Shaping a nanobody against ThiS

A valine on the last strand of ThiS offers its branched, greasy side chain to a binder, with small alanines nearby and glutamates at the edge of the patch. The target here is this thiamine biosynthesis protein, from Chlorobiales, and the binder is a nanobody.

Target sequence: MTNQITLNGKVLPIERELTVVEFLRQQNISPDEKGIAIAINEAVINRRAWERVRIKANDRVEIVHATQGG

Starting nanobody: EVQLAESGGGLVEPGGSLRLSCAASGRIFGILSMGWGRQAPGKQRELVATIFRSGPLYYVDSVKGRFTISRDNAKNTVYLQMNSLKPEDTAVYYCNALVQLGEGTSRFSWGQGTQVTVSS

Predicted starting complex, target first:
Amino acid sequence: MTNQITLNGKVLPIERELTVVEFLRQQNISPDEKGIAIAINEAVINRRAWERVRIKANDRVEIVHATQGG
Amino acid sequence: EVQLAESGGGLVEPGGSLRLSCAASGRIFGILSMGWGRQAPGKQRELVATIFRSGPLYYVDSVKGRFTISRDNAKNTVYLQMNSLKPEDTAVYYCNALVQLGEGTSRFSWGQGTQVTVSS
């Protein structure tokens, strides 16, 4: 089985579980940037939990931030 | 191309209410989130409220308990009910959407904005 997640509808491989903070850094998004909202599956993940909550295989991840888009 | 059309802005006294609407149209395969941001003069744009496809809701702390986001999936429309408005809520409010364009592709788009002014 291929270990993968979706990010904003795009399938990405995931080689190990990552905290939300680690994942944001991989996506070149500073974890300190304000105006970020993150949902994993059916839950919005509060910023206080980003260092503990892990993204793992089969997760559906959606990220929105205020500086995104055009 | 996806188009977002906001309406419902205006001038209101402190303590008053407004309801914003935003409809998405164009080539839309699916919608992953819809929501609202705002930008006051001299400030960075901030997210105000977001509703994700599976139902979870995000609100910025300063509006919790006063603002309610909702959606009508049949119309690809999101609403923001703004109650107990304060002068610090004065801003241009922008609709946003995270839209699927096809398998593996998505785009985050902003509307043109609607002015909300809370003043005596």

Numbering runs sequentially along each chain, without an antibody numbering scheme. Every structure and outcome here is a computed prediction, and nothing has been measured at the bench.

That valine is the target's Val64. At the start, the binder approaches it with Phe52 from CDR2, Phe108 from CDR3 and Leu47 from the framework. Each mutant is made from the best design so far and compared with it.

What is the consequence of F52I for binding? Predicted binding is greatly reduced. The binder's Phe52 lies against the target's Ala37, Ala39, Val44, Glu62 and Val64, while the isoleucine mutant has no reliable placement on the target. Isoleucine is also hydrophobic, but its shorter, branched shape probably cannot cover the same surface as a flat ring.

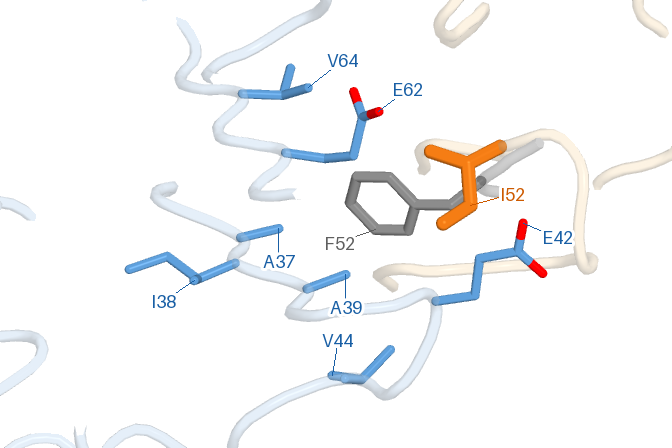
F52I, with the old side chain in gray, the new one in orange, and target residues including Ala37, Ala39 and Val64 in blue. Each close-up shows one of several predicted models, with close polar atoms joined by dashes; the text follows the consensus of the predictions, so the two can differ.

What happens to binding with F52S? It is expected to decrease. Serine puts a small hydroxyl group where the ring meets the target's alanines and valines, and the complex cannot be modelled with confidence. The likely cost is a nonpolar patch left uncovered.

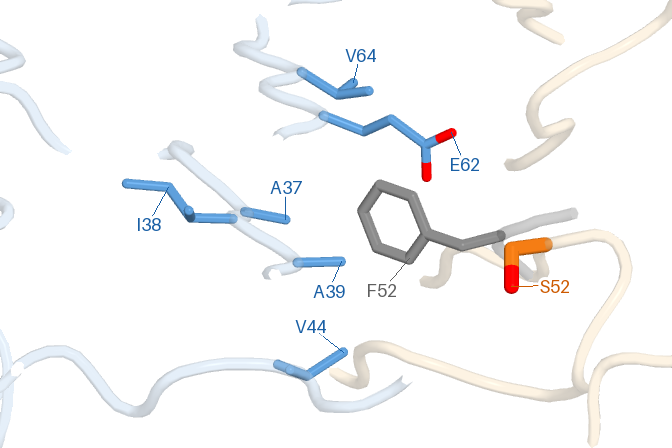
F52S laid onto the earlier design's pose, beside the target's Ala37, Ala39 and Val64.

Is R107H beneficial, detrimental or neutral? Beneficial, the prediction says. Neither arginine nor histidine at this CDR3 position keeps a steady hold on the target, so the contacts do not explain the gain. This mutant becomes the best design so far, and His107 is carried forward.

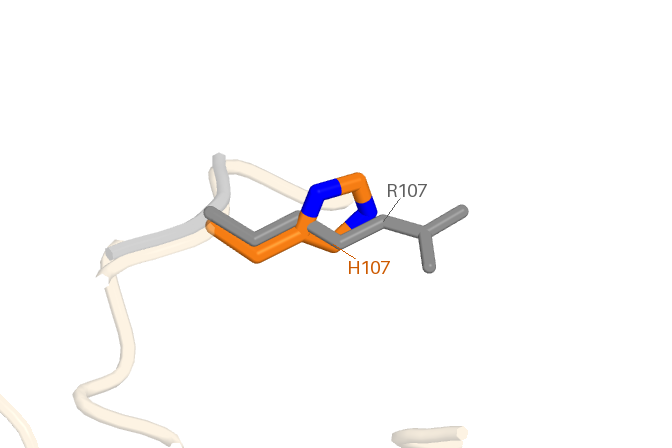
R107H, with no target residue close enough to be drawn.

Does F52Y undermine what the design already does? Yes, it severely undermines predicted binding. Tyrosine keeps the binder's ring and adds only a hydroxyl, yet no dependable arrangement of the complex emerges. The patch around the target's Ala37 and Val64 may have neither the room nor a hydrogen-bond partner for that group.

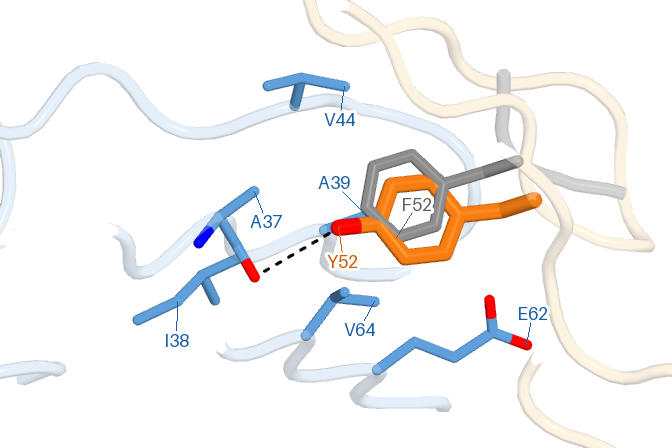
F52Y near the target's Ala37, Ala39, Val44 and Val64.

How does F52I affect binding now that His107 is present? Computed binding is again much weaker. In place of the ring's broad contact with the target's strands there is only an uncertain placement, so the CDR3 change does not make up for the loss of phenylalanine.

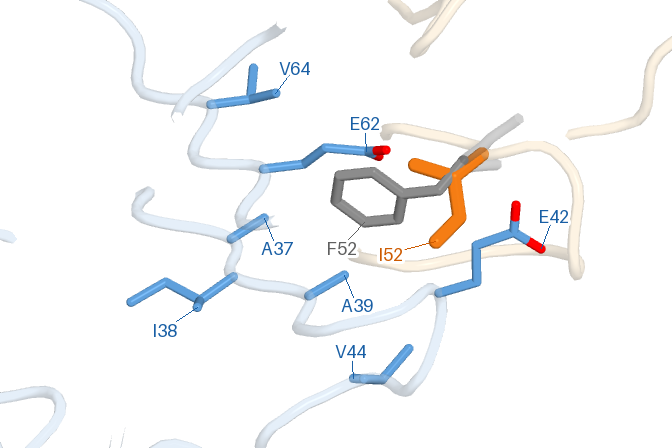
F52I in the His107 design, with the target's Ala37, Ala39, Glu62 and Val64.

If F108I is introduced, what happens? Modelled binding decreases. The binder's Phe108 rests on the target's Val64 and Gln68, whereas isoleucine only grazes Val64 and His65, apparently lacking the ring's reach. The binder's Ser54 gains a hydrogen bond to the target's Glu62, but its Pro56 leaves Val44 and its Ser106 loses a bond to the backbone of Asn8.

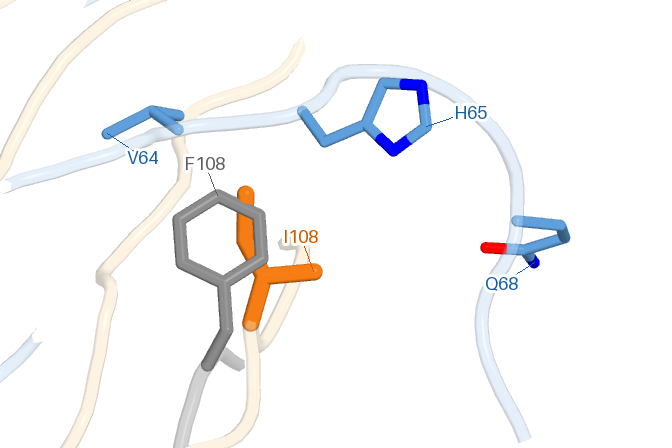
F108I beside the target's Val64, His65 and Gln68.

Does L98I count as helpful, harmful or neutral? Harmful to predicted binding. Both isomers at this CDR3 position sit against the target's Asn8, and the only contact lost is a distant one, between the binder's Pro56 and the target's Ala43. Branching closer to the backbone may disturb the loop, though the contacts offer little explanation.

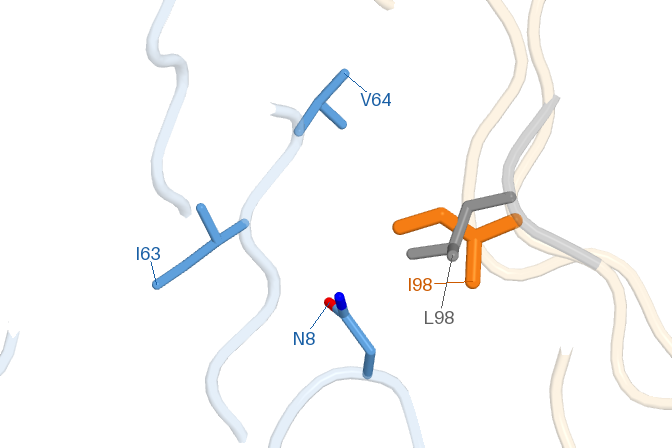
L98I with the target's Asn8, Ile63 and Val64.

Do S33M and P56R together weaken the design's hold? Yes, the prediction is much poorer. Beforehand, the binder's Ser33 in CDR1 just brushes the target's Val64, and its Pro56 in CDR2 lies on Glu42, Ala43 and Val44. With methionine and arginine, no convincing complex forms in the model. Either long side chain could crowd the interface, and their effects cannot be separated.

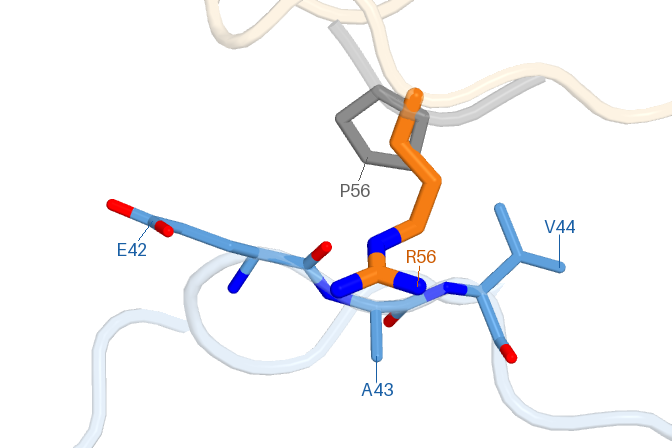
P56R laid onto the earlier design's pose, near the target's Glu42, Ala43 and Val44.

What does Q100N mean for binding? The model predicts reduced binding. The binder's Gln100 in CDR3 skims the target's Gly9, and the shorter asparagine skims both Asn8 and Gly9. The losses come elsewhere: the binder's Pro56, Ser106 and Phe108 part from the target's Ala43, Asn8 backbone and Gln68, respectively. This suggests a small shift in how the nanobody sits.

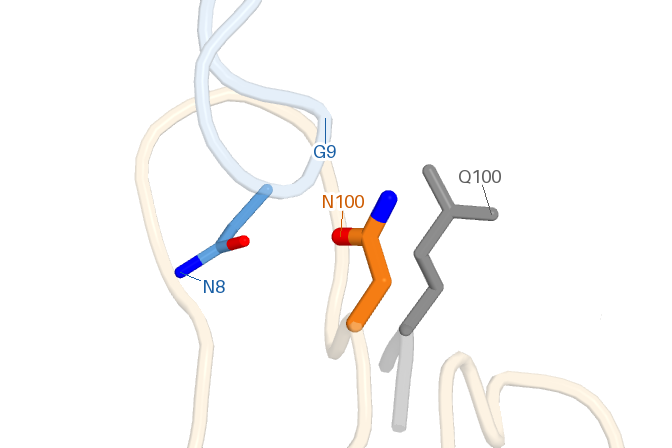
Q100N next to the target's Asn8 and Gly9.

Where does binding go with P56I? Down, according to the calculation. Isoleucine keeps proline's contacts with the target's Glu42 and Val44 but misses Ala43, and the binder's Phe52 comes away from Val64. Extra bulk at this spot in CDR2 may nudge the neighbouring ring out of position.

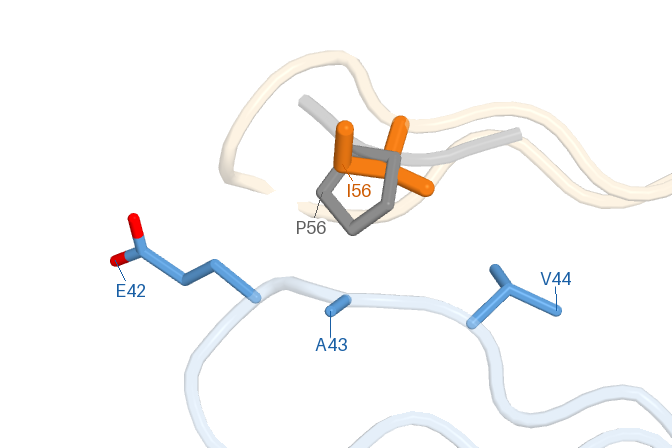
P56I against the target's Glu42, Ala43 and Val44.

Which label suits F108H: beneficial, detrimental or neutral? Detrimental, as modelled. Histidine still meets the target's Val64 but gives up phenylalanine's contact with Gln68, and the binder's Pro56 slips off Val44. A smaller, more polar ring is probably a poorer cover for the valine and its surroundings.

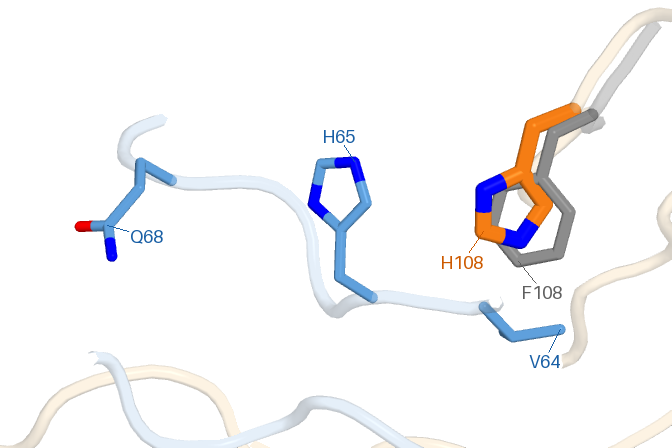
F108H with the target's Val64, His65 and Gln68.

Does pairing P56A with T105N undermine the best design so far? No, it builds on it, with better predicted binding. Ala56 touches only the target's Ala43, where proline also reaches Glu42 and Val44. At the binder's position 105 in CDR3, neither threonine nor asparagine has a lasting target contact. The contacts do not account for the improvement, and neither change can be credited alone. Both are carried forward.

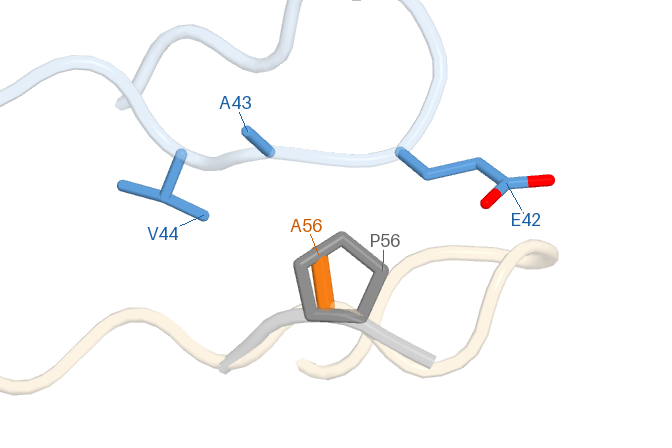
P56A beside the target's Glu42, Ala43 and Val44.

What effect does L32N have on binding? Predicted binding is enhanced. The binder's Leu32 in CDR1 leans on the target's Asn8, while asparagine makes only glancing contact with Asn8 and Glu62. Around it, the interface rearranges. The backbones of the binder's Arg53 and Ser54 gain hydrogen bonds to the target's Glu62, and Phe52 extends onto Ile63. In exchange, the binder's Leu47 leaves the target's Val64 and His65, and its Arg45 loses a bond to the Ala66 backbone.

A polar side chain plausibly suits this polar edge and lets CDR2 settle against the glutamate. Asn32 joins the best design so far.

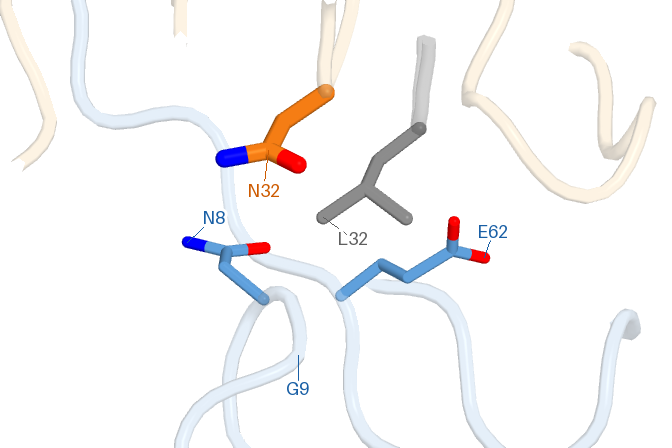
L32N near the target's Asn8, Gly9 and Glu62.

What happens when Q100E is introduced? Computed binding stays about where it is. Glutamine and glutamate both make only slight contact with the target's Asn8, and the backbone of the binder's Gly104 gains a hydrogen bond to the target's Lys10 with no clear benefit. Since asparagine fares worse here, length may matter more than charge. The design keeps Gln100.

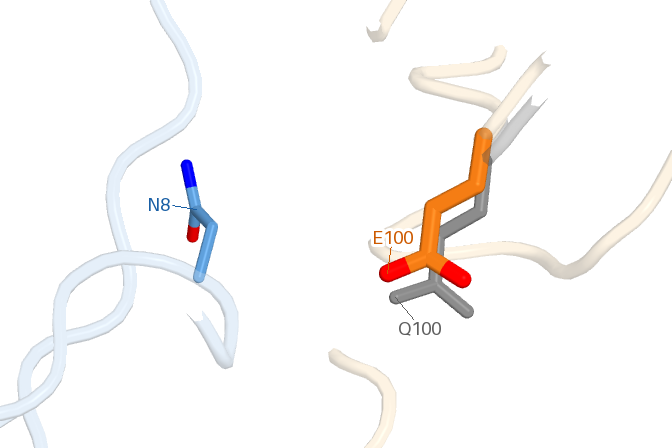
Q100E beside the target's Asn8.

Is S106T a gain, a loss or neutral? Roughly neutral in the prediction. By this stage the binder's Ser106 no longer holds its early hydrogen bond to the target's Asn8 backbone, and threonine finds no steady partner either. The added methyl seems to have little to act on, and serine stays.

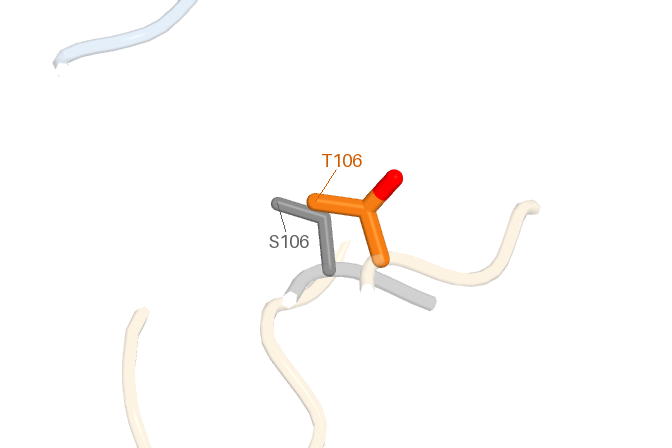
S106T, with no target residue near enough to show.

Does F52L undercut the interface as it now stands? Yes, predicted binding falls sharply. The binder's Phe52 now spans neighbouring target strands, covering Ala37, Ile38 and Ala39 on one and Glu62, Ile63 and Val64 on the other. With leucine, the binder cannot be positioned with any certainty. As with isoleucine, greasiness without the flat ring appears insufficient.

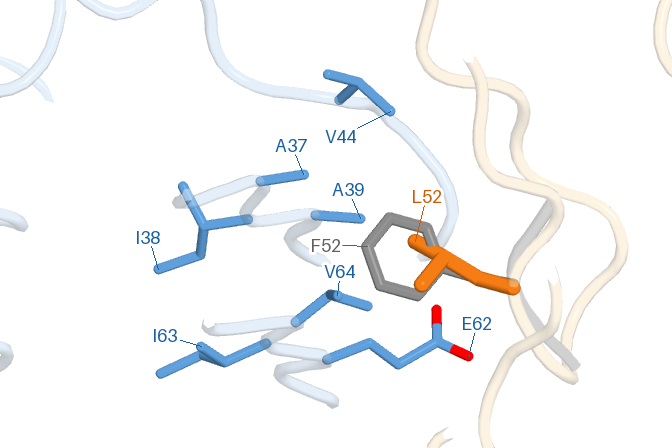
F52L among the target's Ala37, Ile38, Ala39, Glu62, Ile63 and Val64.

What is the combined consequence of S54A and F108L? Binding is predicted to be far weaker. The binder's Ser54 hydrogen-bonds to the target's Glu62 through both its hydroxyl and its backbone. Alanine makes neither bond, keeping only the contact with Glu42. Leu108 retains phenylalanine's contact with the target's Val64 but not with Ala66.

Elsewhere, the binder's Leu47 picks up the target's Ala37 and Val64, and Phe52 trades Ile63 for Val44. Both the lost hydrogen bonds and the lost ring could contribute, in unknown shares.

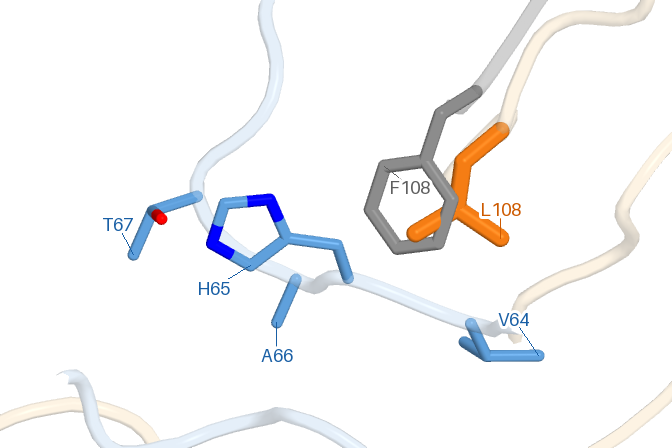
F108L with the target's Val64, His65, Ala66 and Thr67.

How does binding respond to F108W? It drops steeply in the model. Tryptophan stays on the target's Val64, leaves Ala66, and both touches and hydrogen-bonds to Gln68. The binder's Gln44 also gains a bond to the backbone of the target's Lys34, and its Leu47 reaches Ala37 and Val64. These added contacts do not explain the decline, although the larger ring may force a less favorable overall fit.

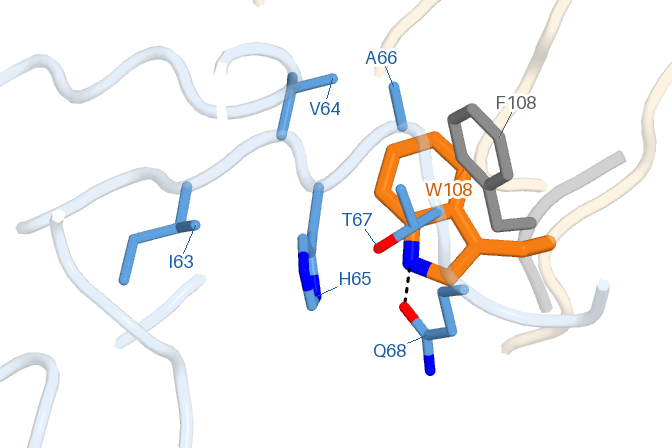
F108W beside the target's Val64, Ala66 and Gln68.

Are Y58G and F108W together beneficial, detrimental or neutral? Strongly detrimental, as computed. The binder's Tyr58 in CDR2 covers the target's Ala37 and Val44, and Phe108 covers Val64 and Ala66. With glycine and tryptophan there, the placement becomes unreliable. F108W alone is already costly but still gives a defined complex, so removing the tyrosine probably adds to the damage.

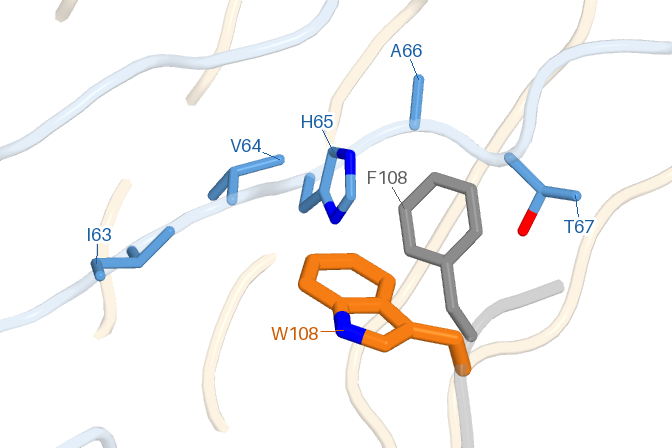
F108W in the mutant that also carries Y58G, with the target's Val64, His65 and Ala66.

The best design overall is the one reached with L32N, which also carries P56A, T105N and R107H. It is predicted to bind far better than the starting nanobody, and its interface is modelled with confidence.

Final nanobody: EVQLAESGGGLVEPGGSLRLSCAASGRIFGINSMGWGRQAPGKQRELVATIFRSGALYYVDSVKGRFTISRDNAKNTVYLQMNSLKPEDTAVYYCNALVQLGEGNSHFSWGQGTQVTVSS

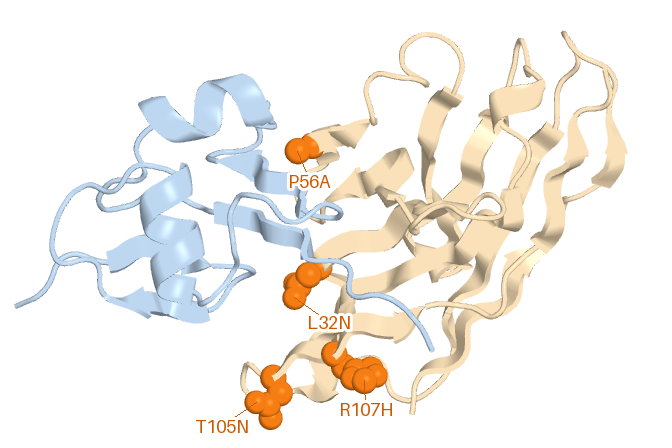
The whole final complex, with the target in pale blue, the binder in pale orange and the side chains that differ from the start as orange spheres.

Against this target, the predictions favor flat, nonpolar rings around the target's Val64. The binder's position 52 wants phenylalanine across the strands bearing Ala37 and Val64, and position 108 wants phenylalanine over Val64 and Ala66. Around them, the binder's Tyr58 covers the target's Ala37 and Val44, Thr50 meets Val64, and Leu47 lies on Gly35, Ile36 and Ala66. The binder's Trp110 and Arg45 hold the target's tail through hydrogen bonds to Thr67 and Gln68, although neither is varied here.

At the edge, the predictions favor polar partners for the target's Glu62, supplied by the binder's Ser54 and the backbone of Arg53, with asparagine preferred to leucine at position 32. Alanine at 56 and asparagine at 105 are supported only as a pair, and histidine at 107 helps for reasons the contacts leave open. The modelled results argue against smaller, larger or more polar replacements for either phenylalanine, bulky residues at 56, isoleucine at 98 and a shorter side chain at 100.